# Mutating a minibinder against a sea cucumber glutathione transferase

The surface covered by this 63-residue minibinder took in a helix near the start of the target chain, the loop and strand that follow it, and several patches from further along the sequence. It mixed hydrophobic side chains with charged ones. The target was a glutathione transferase from the Aspidochirotida.

Target sequence: MQPHSQLLAVSKAISRFFVIMVSYKLTYFNRRGRAEPIRYLFAVADVPFEDHRIDEKEEWPSIKASPSSRYVLGQVPVLEVDGEVVQQSKSIFRFLGREFGFDGDSSWDRLQIDSIIETLNDLENEGRKVSREKNAEKKEKLLQNYLQVVLRRIFGFLESILVGNEGGNGFLVGKKMSIADIMFFTHVHDYLGFIPEANLTEPKLLLLYERIKSNPRLLDG

Starting binder: MSYKSIDFEEKENENGAPLFEILFEDEDGKTSKSRIPKAMVKPDPDGKSPKEEMKEFVDELRR

The predicted pose of the binder on its target:
């Protein structure tokens, strides 16, 4: 390993460096939640960001009660790009996918990526129906339908997409990782556990999950 | 000490994310590298691309 930059070259470069570099600041609670797929994108792209975590009990009620321009919708996550505020977690996720080069290589790739992300959003919404149901008998019915029908339909569909792409040993879309893979990983790794007994059973998707999980940039998170 | 050359090229990291790799070569022919993710380099409001911004940054290092 050789030393980088001489002191004189560093002093000339410092002012130019700060002029040309983008700053990213993500604000969310100190938990995984809706920010986690965004954090995974930063990690796999090796792009530094300020991971600003606010206290949900001590800070958020005051912030929400008196919204500033940063929190106009009264919601988190919020991303600041050179101070410009972006809201809506899935819009942030897609934006960063484009900026970080994880958004496919053609218009058709991007369509397929978007279709997969929306399908996973449907899975998330079905899980919320189970979680929000207060009548115990109805909740159990919804849970069994989720486990036996919804999960198998959606993961079965993703399995067929994966198998149809270079035999299923690569990624969901194209020849390299995309935001479709990251959102799939997030659902399996972080979201599925909120629904009792929910699991991934499809064989090629299991191998894809393990490939992403073993990514060196994700091992600590 | 000065550098014999400073150059850069576009590459991808192991996950396919684009980056710029700067190569420094000193007068003795020893080399070192620095990597900057492309997403960290802002486009200039005047329409400069991240590659054009990187070129100007490297030109400043050469001075």
């Amino acid at each position: 390993m050789q030393p980088h930059s001489q002191l004189l070259a560093v002093s000339k470069a410092i002012s130019r460096f700060f002029v040309i570099m983008v700053s990213y600041k993500l604000t969310y609670f100190n938990r995984r939640g809706r920010a986690e797929p965004i954090r995974y994108l930063f990690a796999v792209a090796d792009v530094p960001f300020e991971d600003h975590r606010i206290d949900e009990k001590e800070e958020w009620p005051s912030i929400k009660a008196s919204p500033s321009s940063r929190y106009v919708l009264g919601q988190v996550p919020v991303l600041e790009v050179d101070g410009e505020v972006v809201q809506q977690s899935k819009s942030i996720f897609r934006f960063l996918g484009r900026e970080f080069g994880f958004d496919g290589d053609s218009s058709w790739d991007r369509l397929q990526i978007d279709s997969i992300i929306e399908t996973l959003n449907d899975l998330e919404n079905e899980g919320r129906k189970v979680s929000r149901e207060k009548n115990a008998e109805k909740k159990e019915k919804l849970l069994q339908n989720y486990l036996q029908v919804v999960l198998r339909r959606i993961f079965g569909f993703l399995e067929s997409i994966l198998v149809g792409n270079e035999g299923g040993n690569g990624f969901l879309v194209g020849k390299k990782m995309s935001i479709a893979d990251i959102m799939f990983f997030t659902h399996v790794h972080d979201y599925l556990g909120f629904i009792p007994e929910a699991n991934l059973t499809e064989p090629k998707l299991l191998l894809l999950y393990e490939r992403i999980k073993s990514n060196p940039r994700l091992l600590d998170g | 000490m000065s550098y014999k050359s400073i150059d850069f090229e576009e590459k991808e990291n192991e996950n396919g994310a684009p980056l710029f790799e700067i190569l420094f070569e000193d007068e003795d022919g020893k080399t070192s590298k620095s990597r900057i993710p492309k997403a960290m380099v802002k486009p200039d409001p005047d329409g400069k691309s991240p590659k054009e911004e990187m070129k100007e940054f490297v030109d400043e290092l050469r001075r």

None of these binders was made or assayed, so every structure and binding effect here is a prediction. Each design added mutations to the reference, the best binder up to that point, and was compared with it.

## S34F and A39G

When S34F and A39G were introduced into the starting binder, predicted binding held steady. Neither serine nor phenylalanine at strand position 34 kept in touch with the target. In the binder's loop, Gly39 retained the backbone hydrogen bond to target Tyr24 but lost alanine's packing against Phe100. Neither mutation was kept.

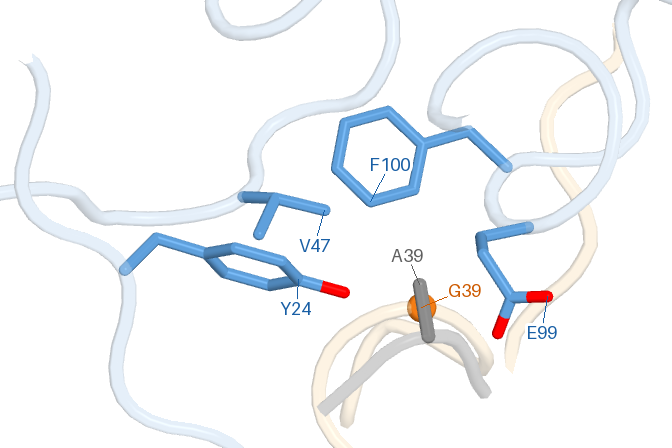
A39G near target Tyr24 and Phe100, with the old side chain gray, the new one orange and target residues blue. The close-ups each come from a single predicted structure, whose polar contacts are dashed; the text counts only contacts that most of the models share.

## Y3H, M40F and K42F

Together, Y3H, M40F and K42F seemed highly unfavorable to predicted binding, and no reliable pose emerged. Binder Tyr3 had only grazed the target, but Met40 and Lys42 had hydrogen-bonded to its backbone along Val19 to Val22 and packed against Met21. Lys42 also paired with target Asp82. Two rigid rings may have fitted this loop poorly.

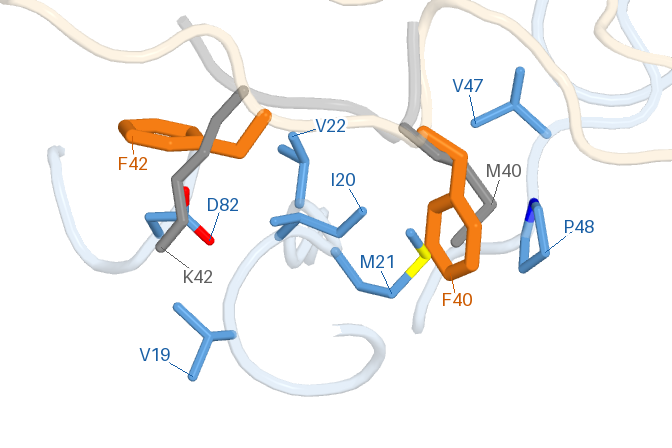
K42F and M40F beside target Ile20, Met21, Val22 and Asp82.

## G16P

The G16P variant's computed affinity was far lower than the reference's, and its pose was uncertain. Binder Gly16, at the start of the second strand, had made a backbone hydrogen bond to target Lys176. Proline has no amide hydrogen and restricts backbone angles, so it probably could not reproduce glycine's geometry.

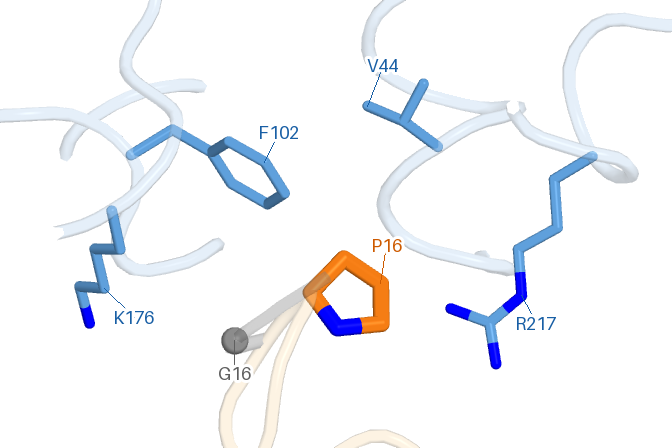
G16P near target Val44, Phe102 and Lys176.

## M1I and L61D

With M1I and L61D, predicted affinity held, although the pose shifted. The binder's Met1 had barely reached target Gln6, and its helical Leu61 had rested on Ala13. Neither replacement made steady contact. New packing by binder Tyr3 and Phe24 on the target helix may have compensated. The reference stayed the same.

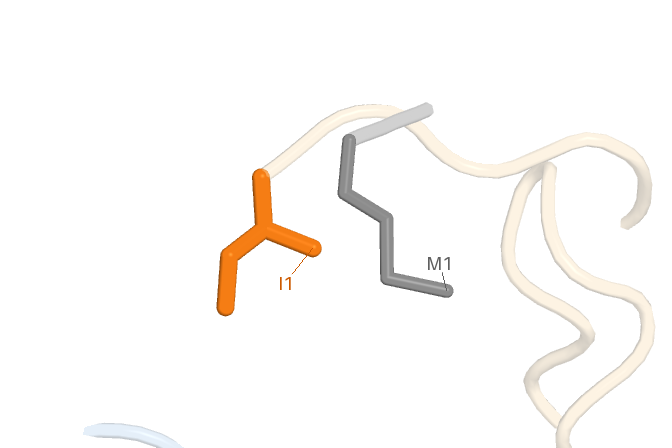
M1I, with the old binder laid onto the new pose and no target residue close enough to draw.

## G16N and K42E

In the modelled complex, G16N with K42E was an affinity-reducing change that left the pose in doubt. Glu42 would put a negative charge where the binder's lysine had paired with target Asp82. Asparagine, like proline, may also have lacked the compactness or flexibility of Gly16. Either could explain the loss.

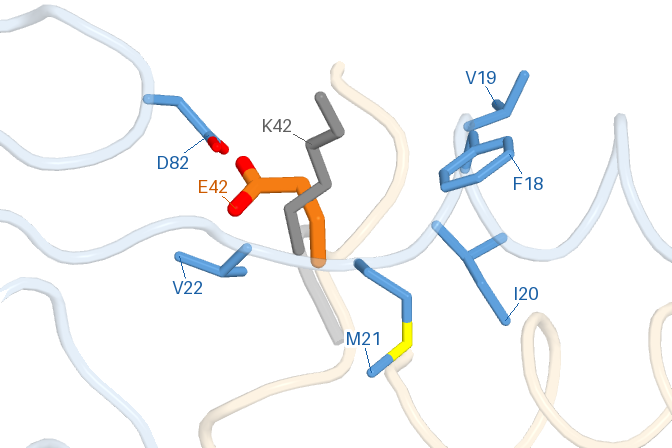
K42E near target Ile20, Val22 and Asp82.

## E14R, N15T and V41A

When E14R, N15T and V41A entered the reference, predicted binding declined sharply, with no dependable pose. Arg14 reversed the charge of the binder's salt bridge partner for target Arg217. Binder Asn15 had hydrogen-bonded to target Asn215 and the Val44 backbone, while Val41 had packed on Met21. With all three altered, the blame could not be divided.

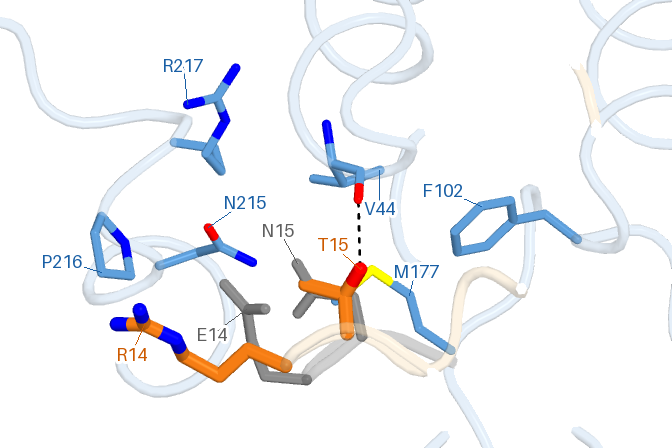
N15T and E14R near target Val44, Asn215 and Arg217.

## K30Q

K30Q seemed inconsequential for predicted binding and was not retained. This binder strand position had no lasting target contact as either lysine or glutamine, which probably explains the tolerance.

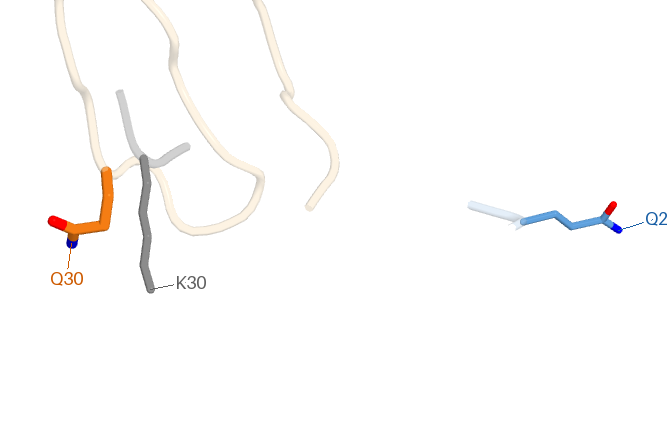
K30Q near target Gln2.

## N13D, A17K and E60I

The variant with N13D, A17K and E60I had a much lower computed affinity and could not be placed confidently. Binder Asn13 had hydrogen-bonded to the target's Val44 backbone, and aspartate cannot serve as a side-chain donor. Binder Ala17 had sat against target Ala45 and Phe102, a nonpolar spot likely unsuited to a long, charged lysine. Glu60 had been marginal to the interface.

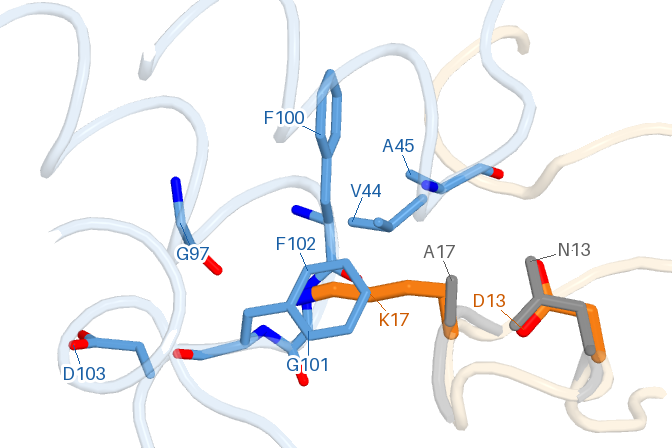
A17K and N13D near target Val44, Ala45 and Phe102, with the variant laid onto the earlier design's pose.

## N13K and V41L

As a result of N13K and V41L, predicted affinity fell steeply, again without a trustworthy pose. Lysine may have been too long to preserve binder Asn13's bond to target Val44, and leucine changed the shape offered to target Met21. Neither effect was isolated.

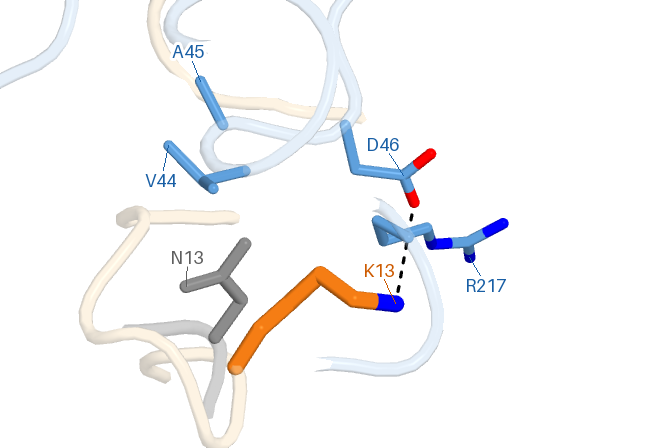
N13K near target Val44, Asp46 and Arg217.

## E53L and E56T

E53L with E56T was affinity-neutral in the model and was set aside. Both glutamates, on the binder's helix, had formed salt bridges with target Arg16, whereas their replacements made no steady contact. Those bridges apparently added little, as is common for charge pairs that compete with water.

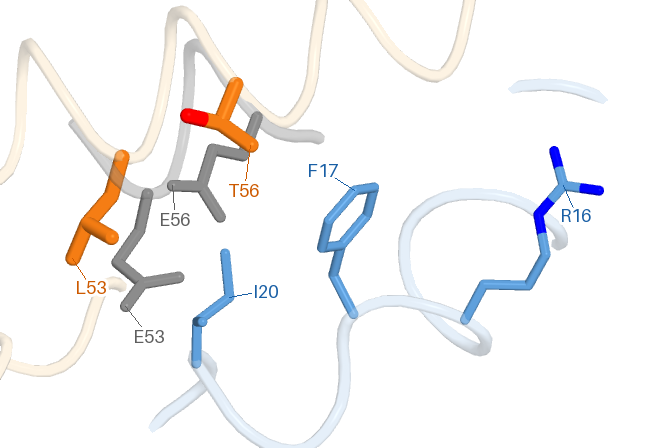
E53L and E56T near target Arg16, Phe17 and Ile20.

## A39G and P43H

When A39G and P43H were introduced, predicted binding improved, and this design became the reference. Binder Gly39 again kept its bond to target Tyr24 and gave up Phe100. His43 just reached target Glu99, where proline had made no steady contact. Binder Pro18, Pro37 and Lys42 gained packing on target Gly101, Asp46 and Val19, respectively.

A39G had made no difference alongside S34F, so His43 or the combination probably mattered, perhaps by letting the loop settle differently.

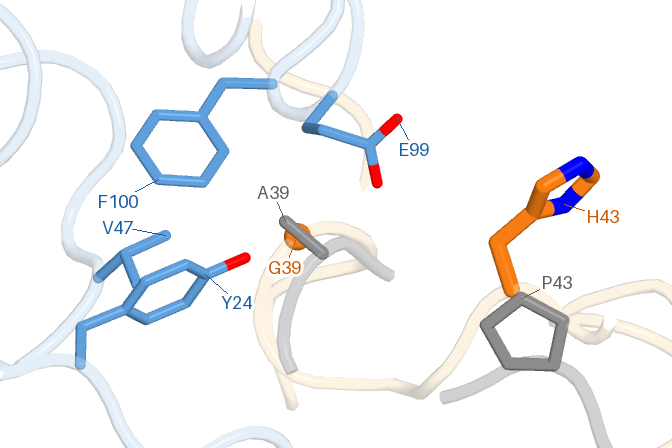
A39G and P43H near target Tyr24, Glu99 and Phe100.

## P18A

P18A appeared unfavorable to predicted binding. The binder's proline had packed against target Gly101, while alanine instead formed a backbone hydrogen bond with Phe100. The ring's fit and rigidity were apparently worth more than the new bond, and Pro18 stayed.

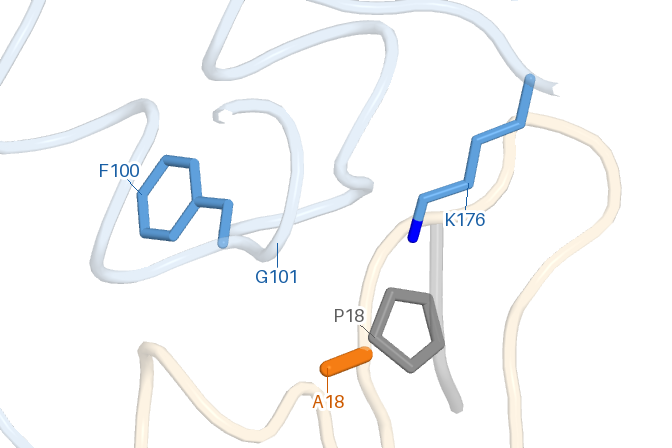
P18A near target Phe100, Gly101 and Lys176.

## S34I, M40L and E53T

Computed affinity was higher with S34I, M40L and E53T, and all three were carried forward. Binder Leu40 preserved methionine's packing on target Met21 and Pro48 and its backbone bond to Val22, though it lost Val47. Thr53 traded a salt bridge with target Arg16 for packing on Ile20, while Ile34 made no steady contact. These contacts did not clearly explain the gain.

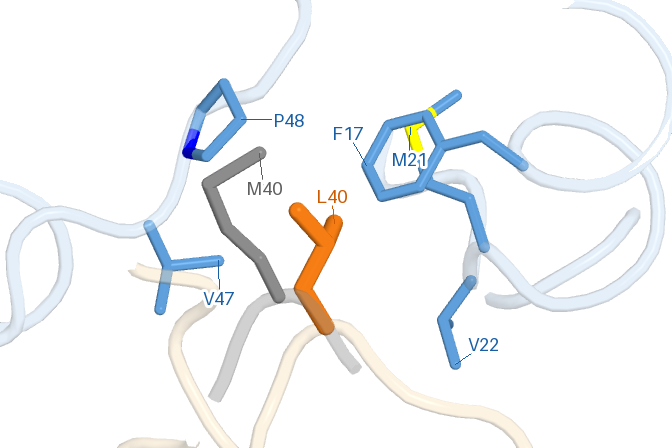
M40L near target Met21, Val22, Val47 and Pro48.

## F57R

As a result of F57R, predicted affinity increased, giving a new reference. The binder's helical Phe57 had packed on target Arg16, Phe17 and Ile20. Arginine kept the latter two contacts, reached Val19 and hydrogen-bonded to the Arg16 backbone. Binder Ile34 and Ile36 also gained packing on the target.

A long side chain with a greasy stem and a hydrogen-bonding tip seemed to suit this site well enough to outweigh the nearby positive charge of Arg16.

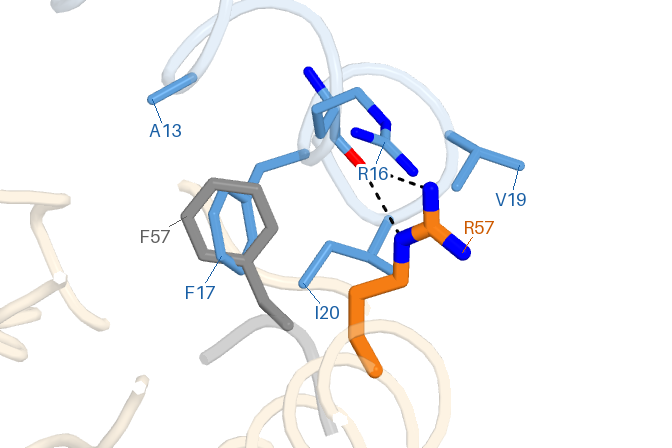
F57R near target Arg16, Phe17, Val19 and Ile20.

## S32T, P37D and T53W

In the modelled complex, S32T, P37D and T53W together reduced affinity greatly. Binder Thr32 packed on target Val10, which serine had only brushed, and Trp53 still met Ile20. Asp37 kept proline's contact with target Val47 but brought a negative charge up against Asp46. That repulsion was a plausible cause, though not an isolated one.

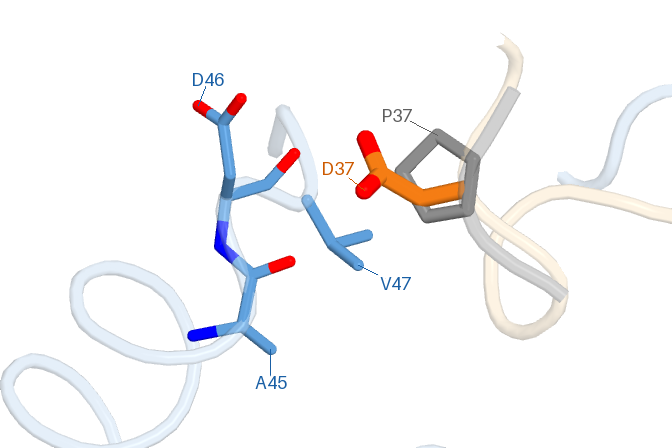
P37D near target Ala45, Asp46 and Val47.

## M1R and R57E

When M1R and R57E were introduced, predicted binding declined. The binder's first residue lost its packing on target Lys12. Glu57 gained a salt bridge with target Arg16, but gave up the backbone hydrogen bond and the Val19 contact. Charge pairing apparently did not cover the combined losses.

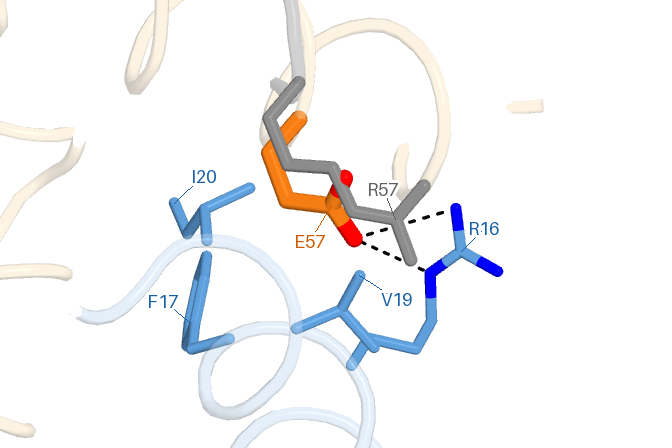
R57E near target Arg16, Phe17, Val19 and Ile20.

## G39A and R57F

Restoring two starting residues through G39A and R57F seemed unfavorable to predicted binding. Binder Ala39 regained target Phe100, but Pro18 came away from Gly101. Phe57, like Glu57, lacked the bond to the target's Arg16 backbone and the reach to Val19, consistent with the earlier gain from arginine.

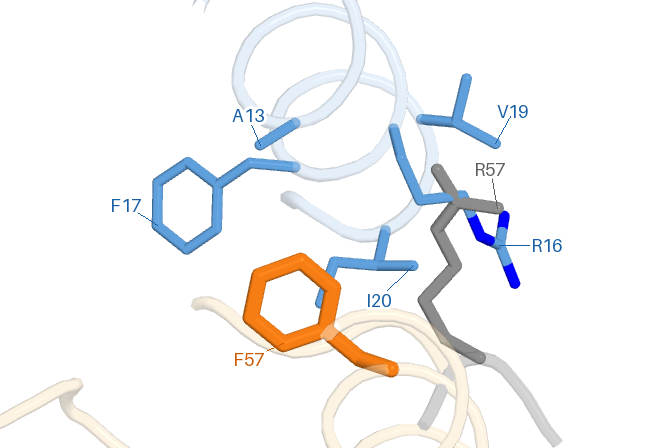
R57F near target Arg16, Phe17, Val19 and Ile20.

## N15T, F24W and G39A

Computed affinity was far lower with N15T, F24W and G39A. Binder Thr15 kept the hydrogen bond to target Asn215 and added packing on Met177, but lost the bond to the Val44 backbone. Trp24 rested on target Ala13 as phenylalanine had, and with Ala39 the binder's Pro18 again left Gly101. Both designs containing N15T fared very badly, suggesting that asparagine mattered, though it was never changed alone.

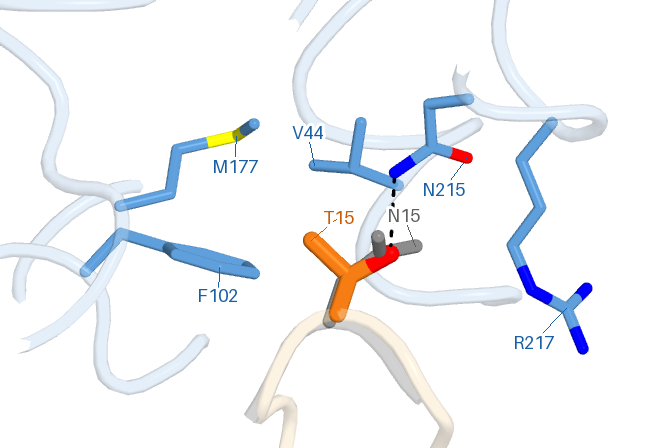
N15T near target Val44, Phe102, Met177 and Asn215.

## What the target wants

The best design was the reference established by F57R, which also carried S34I, A39G, M40L, P43H and E53T. Its predicted binding was far better than the starting binder's, and its interface was modelled with confidence.

Final binder: MSYKSIDFEEKENENGAPLFEILFEDEDGKTSKIRIPKGLVKHDPDGKSPKETMKERVDELRR

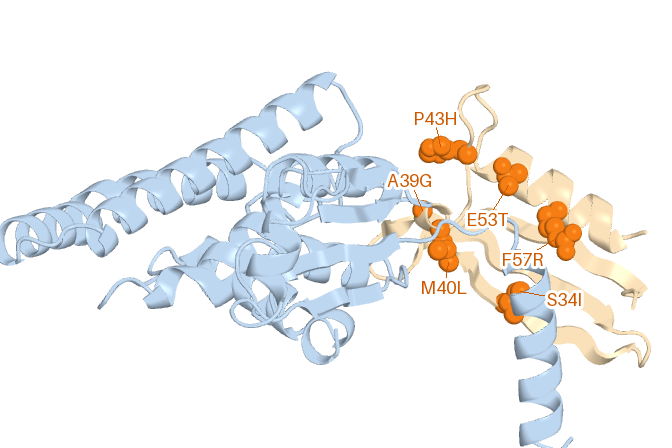
The final complex, with the target pale blue, the binder pale orange and side chains that differ from the start as orange spheres.

The predictions favored leaving binder residues 12 to 18 intact. Glu12 and Glu14 paired with target Lys176 and Arg217, while Asn13 and Asn15 bonded to the Val44 backbone. Small Gly16 and Ala17, followed by rigid Pro18, completed the fit.

In the binder's other contact loop, they favored Gly39, a flexible hydrophobic residue such as Leu40, and Lys42, all bonded to the target between Val19 and Tyr24. His43 hydrogen-bonded to target Glu99 in the final model. Around target Phe17, hydrophobic side chains such as the binder's Ile34 and Ile36 supplied packing, and Arg57 combined packing with a backbone hydrogen bond.

The predictions argued against replacing Gly16 with proline or Pro18 with alanine. Less certainly, since the mutations came in groups, they disfavored aromatics at binder positions 40 and 42, charges at 13 and 17, and acids facing target Asp46 or Asp82. Salt bridges to target Arg16 appeared to offer little, and the better designs relied on close packing and hydrogen bonds to the target's backbone.